Mutations in a minibinder designed against PqqD

The target was coenzyme PQQ synthesis protein D (PqqD) from Demequina, and the sequence used may represent one domain of the protein. The site comprised a group of β-strands, the neighbouring helices and the loops between them. The 94-residue binder met this surface with a short strand of its own and several helices.

Target sequence: MIPDDALVTATWDDLIERDGQALALSGNDVSLLSELATAAVLFCAEGDATVSAIAAHLEELFGAPEGADTSAAVREVLTTLQNRGVVSITG

Starting binder sequence: SRRSWQEILRDRRNKHELTFHVDFAPAERRLEEAYGGRRTEAEDEALLERFFDAIREILADAEELTAEQREELAEIFGIVAVLRKRRIARRRAR

Predicted structure:
């Protein structure tokens, strides 16, 4: 499980944002990001951020998911982003 | 007001988690065949916007992607990647 104080760093080569979604380039891969993933990545682009800070930011923007733990949803988003080479999670 | 988490998750455009691996040489040739090799930075930006809009239109209309739609998306993603790599290279060369 990723801890709340784990640090998330942006690792994409390029990012194109339009209408709340982004395309992220990392090496030879191009990934379409959801609106949630896009908001998380844009927050990290301003500087490294903890998992808890990202969760707070997404909650401020979008509220909490119905019947679900916000932290669990955010960890899933960040894990996918790391697998795509868009962020790196350390901690 | 602002879209909720639930509204985002229900939007078809957010349901398609797409990553395409790009072979830059063929993608570059397709871009040059379709739009020429002598384009300004402003023309490249206009193409990027067109292609991003095309991606989102396909995804908004599709519950599941057909093989033809996946091929179209792979081509579009490749062209976008080439355009962005050229933009990065131009900025670094200045």
């Amino acid at each position: 499980m990723i801890p709340d104080d784990a640090l998330v760093t942006a690792t994409w080569d390029d990012l194109i944002e339009r209408d709340g979604q982004a395309l992220a380039l990392s090496g030879n891969d191009v990934s379409l990001l959801s609106e949630l993933a896009t908001a998380a990545v844009l927050f990290c682009a301003e500087g490294d951020a903890t998992v808890s800070a990202i969760a707070a930011h997404l909650e401020e923007l979008f509220g909490a998911p119905e019947g679900a733990d916000t932290s669990a949803a955010v960890r899933e988003v960040l894990t996918t982003l790391q697998n795509r080479g868009v962020v790196s999670i350390t901690g | 007001s602002r879209r909720s988490w639930q509204e985002i998750l229900r939007d078809r455009r957010n349901k398609h988690e797409l990553t395409f691996h790009v072979d830059f040489a063929p993608a570059e040739r397709r871009l040059e065949e379709a739009y020429g090799g002598r384009r300004t930075e402003a023309e490249d930006e206009a193409l990027l916007e067109r292609f991003f809009d095309a991606i989102r239109e396909i995804l908004a209309d599709a519950e599941e992607l057909t093989a033809e739609q996946r091929e179209e998306l792979a081509e579009i993603f490749g062209i976008v990647a080439v355009l962005r790599k050229r933009r990065i290279a131009r900025r670094r060369a200045r």

All structures and all effects on binding described here came from computational prediction, and none was measured in a laboratory. Each mutant was made from, and compared with, the best design up to that point, called the parent. Mutations always refer to the binder, and target residues are identified as such.

1. The E49→Y/F77→I mutant was predicted to bind about as strongly as the parent. In helix 4, F77 had rested against target L23, V30 and L32, whereas the smaller isoleucine reached only V30. In helix 3, the new tyrosine kept the contact E49 had made with target R18 and extended to target I16. Either both mutations were tolerated or one offset the other. Neither was carried forward.

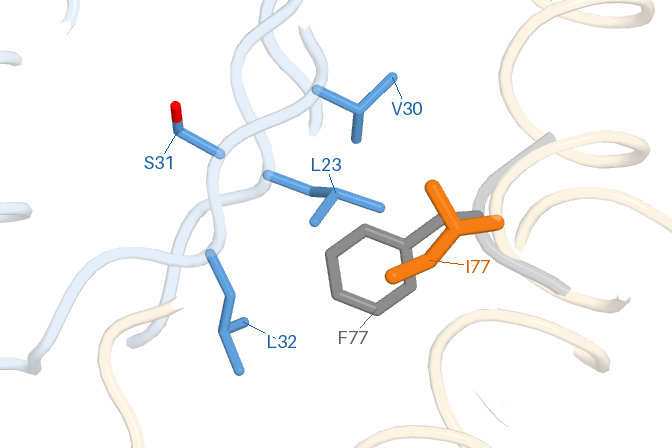
F77→I beside target L23, V30, S31 and L32, with the old side chain in gray, the new one in orange and target residues in blue. Each close-up shows one of several predicted models, with close polar atoms joined by dashes; the text counts only contacts that most of the models share.

2. Following I8→V/D53→N/F77→K, predicted binding was greatly reduced. The mutant could not be placed reliably on the target, so its contacts were unknown. In the parent, I8 of helix 1 lay against target E35, L36 and F62, and D53 of helix 3 formed a salt bridge with target R18. The mutations shortened the first side chain, neutralized the second and put a charge at position 77, which had faced hydrophobic residues. Any of these could have been costly, and the parent was retained.

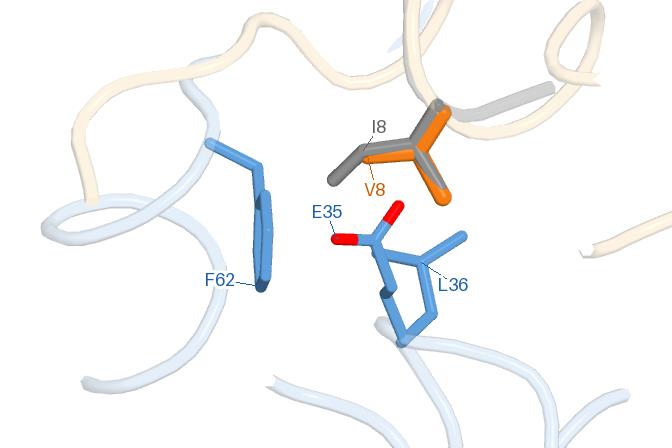
I8→V with target E35, L36 and F62.

3. The binder carrying W5→F/E17→Y/F24→L roughly matched the parent in predicted binding. W5 of helix 1 had occupied a largely hydrophobic pocket lined by target L36, L58, F62, A64, P65, T70 and A73. Phenylalanine preserved these contacts except for A73, suggesting that a smaller aromatic ring could serve. In the loop before the binder's strand, Y17 gave up the glutamate's salt bridge with target R84, but lay against that residue and hydrogen-bonded to target S34. L24 touched target N28 as F24 had. The parent was unchanged.

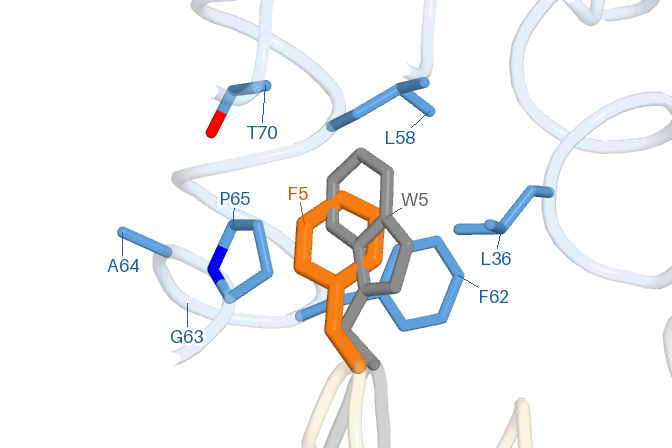
W5→F among target L36, L58, F62, G63, A64, P65 and T70.

4. With S4→R/V22→I/E32→R in place, the binder was expected to bind the target better. Position 22, just after the binder's strand, kept its backbone hydrogen bonds to target N28, and the longer isoleucine added a nonpolar contact with target V30. Position 4 only grazed target F62 before and after, and position 32 had no lasting contact in either form. The added packing was one possible explanation, as was extra positive charge facing an acidic target, but no mutation was tested alone. This mutant became the parent.

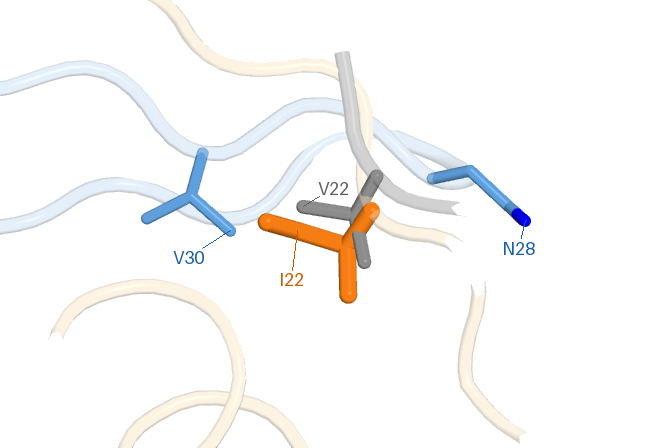
V22→I next to target N28 and V30.

5. R13→E/E17→Y/H21→N was predicted to destabilize the complex. Position 13 in helix 1 lost its backbone hydrogen bond to target Q21. Y17 exchanged the salt bridge with target R84 for contacts with target L33, S34, A37 and T80. On the binder's strand, N21 kept the histidine's hydrogen bond to target D29 but no longer touched target N28. Because E17→Y had been tolerated in mutant 3, the other mutations seemed likelier causes, although the background differed. The mutant was set aside.

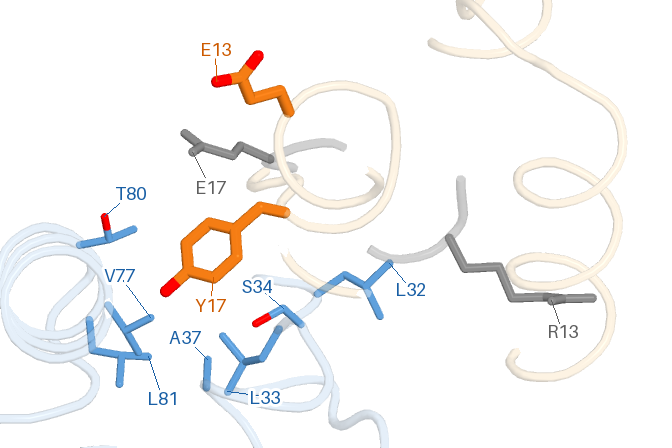
E17→Y and R13→E, with target residues including L32, L33, S34, A37 and T80.

6. Following T19→K, the complex showed essentially unchanged predicted binding. T19, in the binder's strand, had touched target D29 and S31 and hydrogen-bonded to the latter. Lysine kept only the D29 contact and formed no salt bridge with it. The threonine hydroxyl therefore appeared dispensable, unless the positive charge near the aspartate compensated for its loss. T19 was kept.

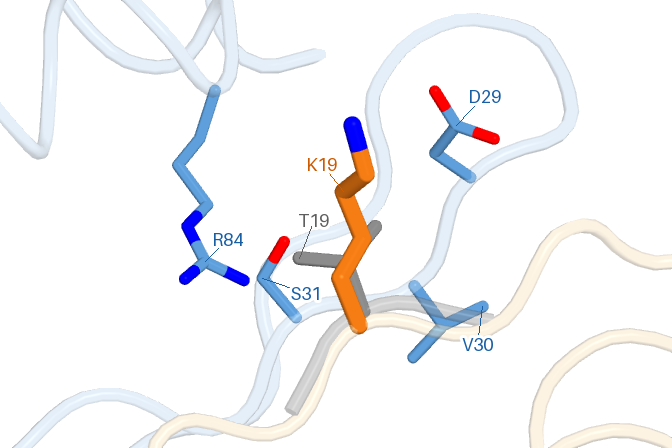
T19→K with target D29, V30, S31 and R84.

7. The F77→Y mutant appeared in the prediction to bind far less strongly than the parent. Tyrosine still met target L23 and V30 but lost L32. Binder L18 and I22 also lost their packing against target L32 and V30, respectively. The added hydroxyl was probably hard to accommodate in this hydrophobic patch, a reading consistent with the tolerated isoleucine in mutant 1 and the unfavorable lysine-containing mutant 2. F77 was kept.

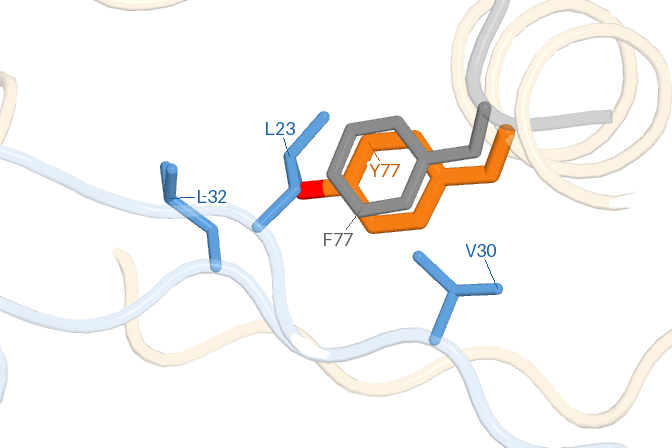
F77→Y against target L23, V30 and L32.

8. After R2→N/R4→H/R13→F, computed binding was reduced. In the N-terminal loop, N2 lost the arginine's slight contact with target E60 and L61, while H4 gained a hydrogen bond to the backbone of target A64 and a contact with target E66. F13 lacked the backbone hydrogen bond to target Q21. Nearby, binder W5 traded its backbone hydrogen bond to target F62 for one to target G63. This rearrangement or the loss of positive charge may have contributed, but the effects could not be separated. The parent was retained.

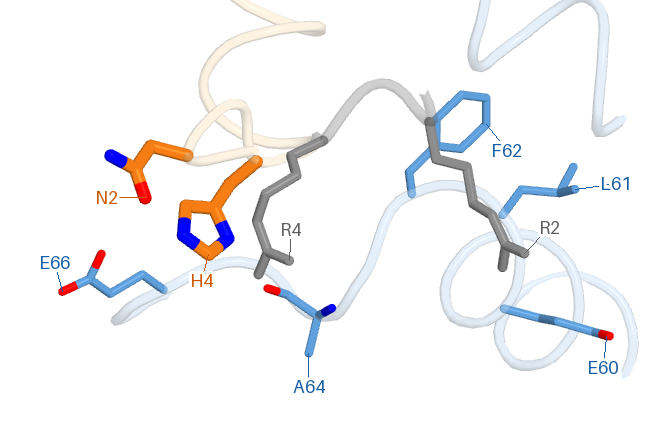
R4→H and R2→N near target E60, L61, F62, A64 and E66.

9. The binder carrying R13→L/F51→Q outperformed the parent in predicted binding. Unlike the glutamate and phenylalanine tried earlier, L13 preserved the backbone hydrogen bond to target Q21. Position 51 in helix 3 made no persistent target contact as either residue. Elsewhere, binder V80 reached target L23 and binder F77 reached target S31, while binder F52 lost target Q21 and A22. These small shifts did not clearly explain the gain. Both mutations were carried forward.

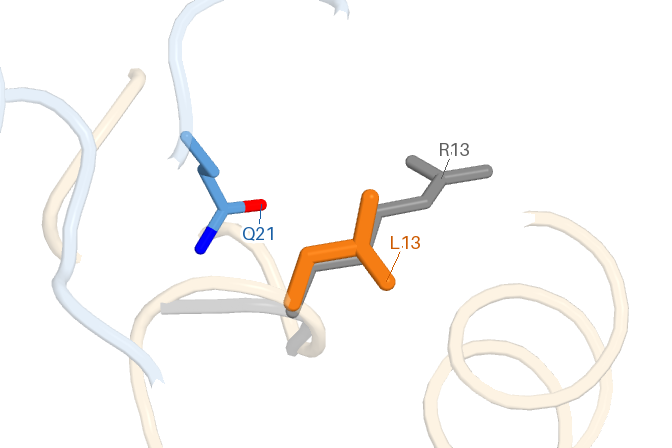
R13→L with target Q21.

10. With F24→L in place, the binder was expected to bind about as well as the parent. Both side chains at this helix 2 position lay against target N28, as in mutant 3, so the contact did not seem to require an aromatic ring. Binder I22 lost a hydrogen bond to target N28, while binder K85 gained contacts with target L25 and G27. The mutation was not adopted.

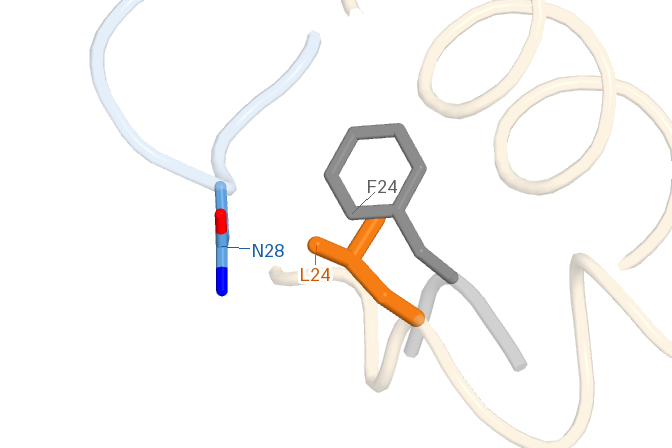
F24→L next to target N28.

11. R84→L was predicted to stabilize the complex. The binder's R84, in helix 4, had touched target D14 and I16 and formed a salt bridge with D14. Leucine gave these up and settled against target L25. A nonpolar contact may have been worth more here than an ion pair, which competes with water. Target D14 also had other partners in the new model, binder R87 and R91. This mutant became the parent.

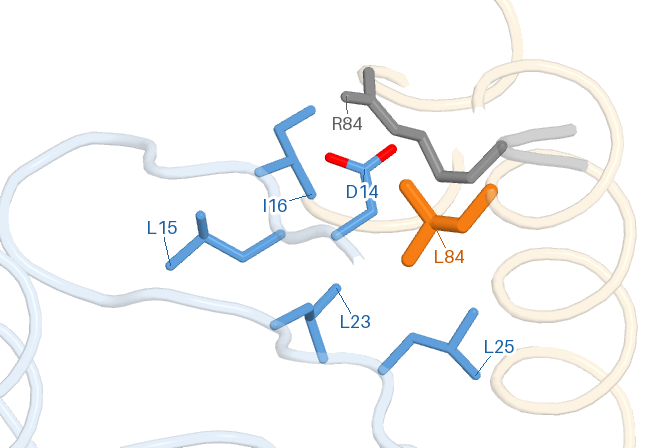
R84→L with target D14, L15, I16, L23 and L25.

12. Following W5→L, the complex showed severely impaired predicted binding. The parent's tryptophan had contacted target L36, L58, E59, F62, P65, T70, A73 and V74. Leucine made no stable contact, and the binder adopted a different pose. Since phenylalanine had been tolerated in mutant 3, the pocket seemed to need a large aromatic ring, with hydrophobicity alone being insufficient. W5 was kept.

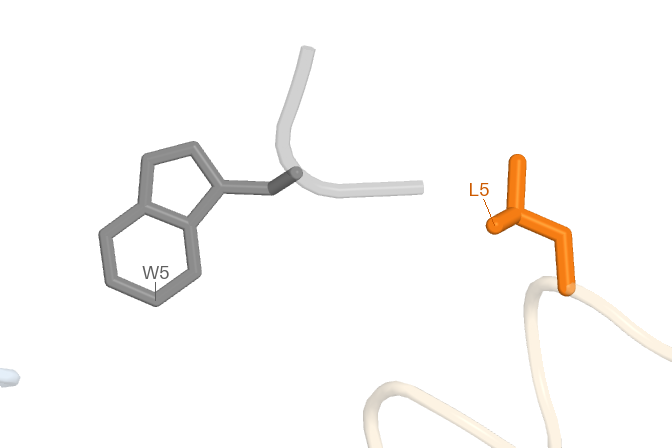
W5→L, with the old binder laid onto the new pose and no target residue close enough to be drawn.

13. The R4→V mutant was predicted to bind about as strongly as the parent. Valine, like arginine and the original serine, only brushed target F62. The arginine introduced in mutant 4 thus appeared to contribute little, at least in this background. The parent was unchanged.

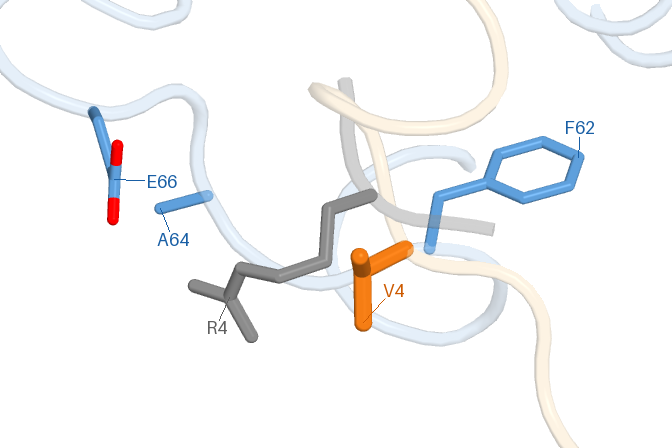
R4→V near target F62, A64 and E66.

14. After I88→T, computed binding was largely unaltered. I88 in helix 4 had rested against target D13 and D14, whereas the smaller, polar threonine made only marginal contact with them and with target L25. Binder R92 gained a salt bridge with target D13, which may have made up for the lost packing at this acidic edge. The mutation was not carried forward.

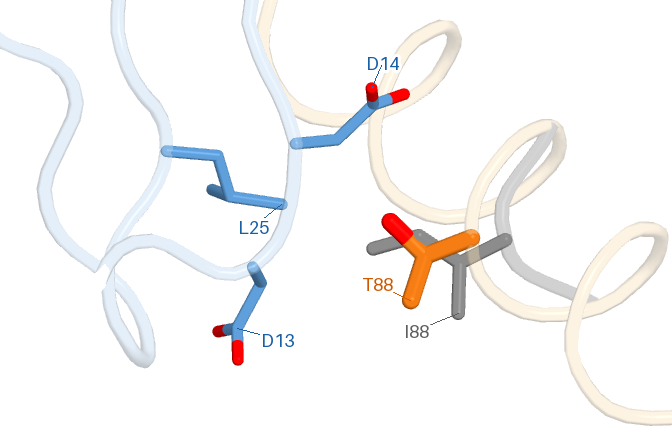
I88→T with target D13, D14 and L25.

15. The binder carrying F24→I/L48→K/I55→Y fell far short of the parent in predicted binding. In helix 3, L48 had touched target I16 and I55 had touched target L23. Neither replacement held a target contact, and the pose shifted so that binder I79 met those residues instead. I24 stayed against target N28 and also reached target L25. A charge and a bulky polar ring facing hydrophobic residues were the likelier causes, though neither was isolated. The parent was retained.

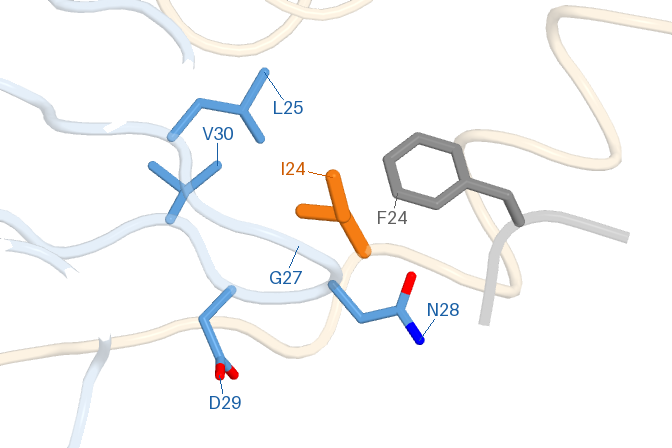
F24→I with target L25, G27, N28, D29 and V30, the old binder being laid onto the new pose.

16. With R3→Y in place, the binder was expected to bind far worse. R3, in the N-terminal loop, had formed a salt bridge with target E35, and the uncharged tyrosine found no lasting partner. The pose shifted, and binder R2, W5 and I8 lost contact with target L61, F62 and E35, respectively. The salt bridge probably helped to position the start of helix 1 over its pocket. R3 was kept.

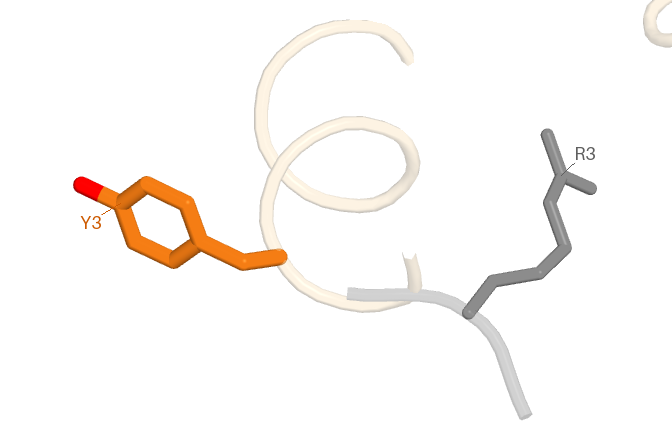
R3→Y, with the old binder laid onto the new pose and no target residue near enough to be drawn.

The best design overall was mutant 11, which carried S4→R/R13→L/V22→I/E32→R/F51→Q/R84→L. It was predicted to bind far better than the starting design, and its interface was modelled with confidence.

Final binder sequence: SRRRWQEILRDRLNKHELTFHIDFAPAERRLREAYGGRRTEAEDEALLERQFDAIREILADAEELTAEQREELAEIFGIVAVLLKRRIARRRAR

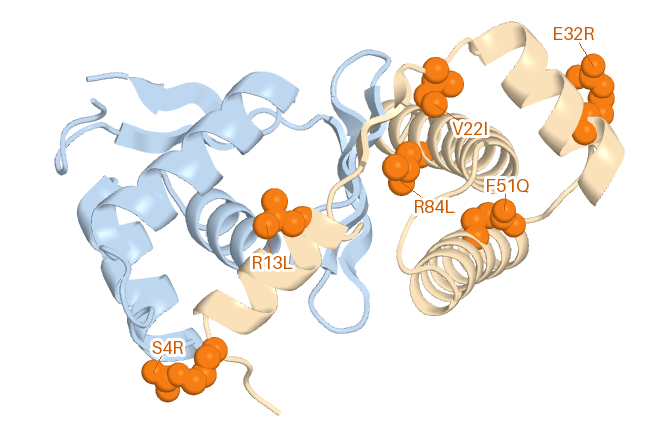
The whole final complex, with the target in pale blue, the binder in pale orange and side chains that differ from the start as orange spheres.

The predictions favored a binder that engaged two hydrophobic regions of PqqD and paired a strand with the target between them. The pocket around target L36, L58 and F62 called for a large aromatic residue at binder position 5, with I8 and L9 alongside and R3 paired with target E35. Binder L18, F20 and I22 supplied backbone hydrogen bonds to target L32, V30 and N28. The surface formed by target I16, L23, L25, V30 and L32 was best served by nonpolar side chains, notably F77 and L84, with L48, F52, I55 and V80 also in contact. Around it, binder E49 and D53 paired with target R18, and binder R87 and R91 with target D14, although these pairs were not tested individually.

Binder positions 4, 19, 24 and 88 each accepted the single substitution tried. The clearest changes to avoid were an aliphatic residue such as leucine at position 5, a tyrosine hydroxyl at position 77 and replacement of the arginine at position 3. Combined mutations also argued, less directly, against charged or polar side chains at positions 48, 55 and 77.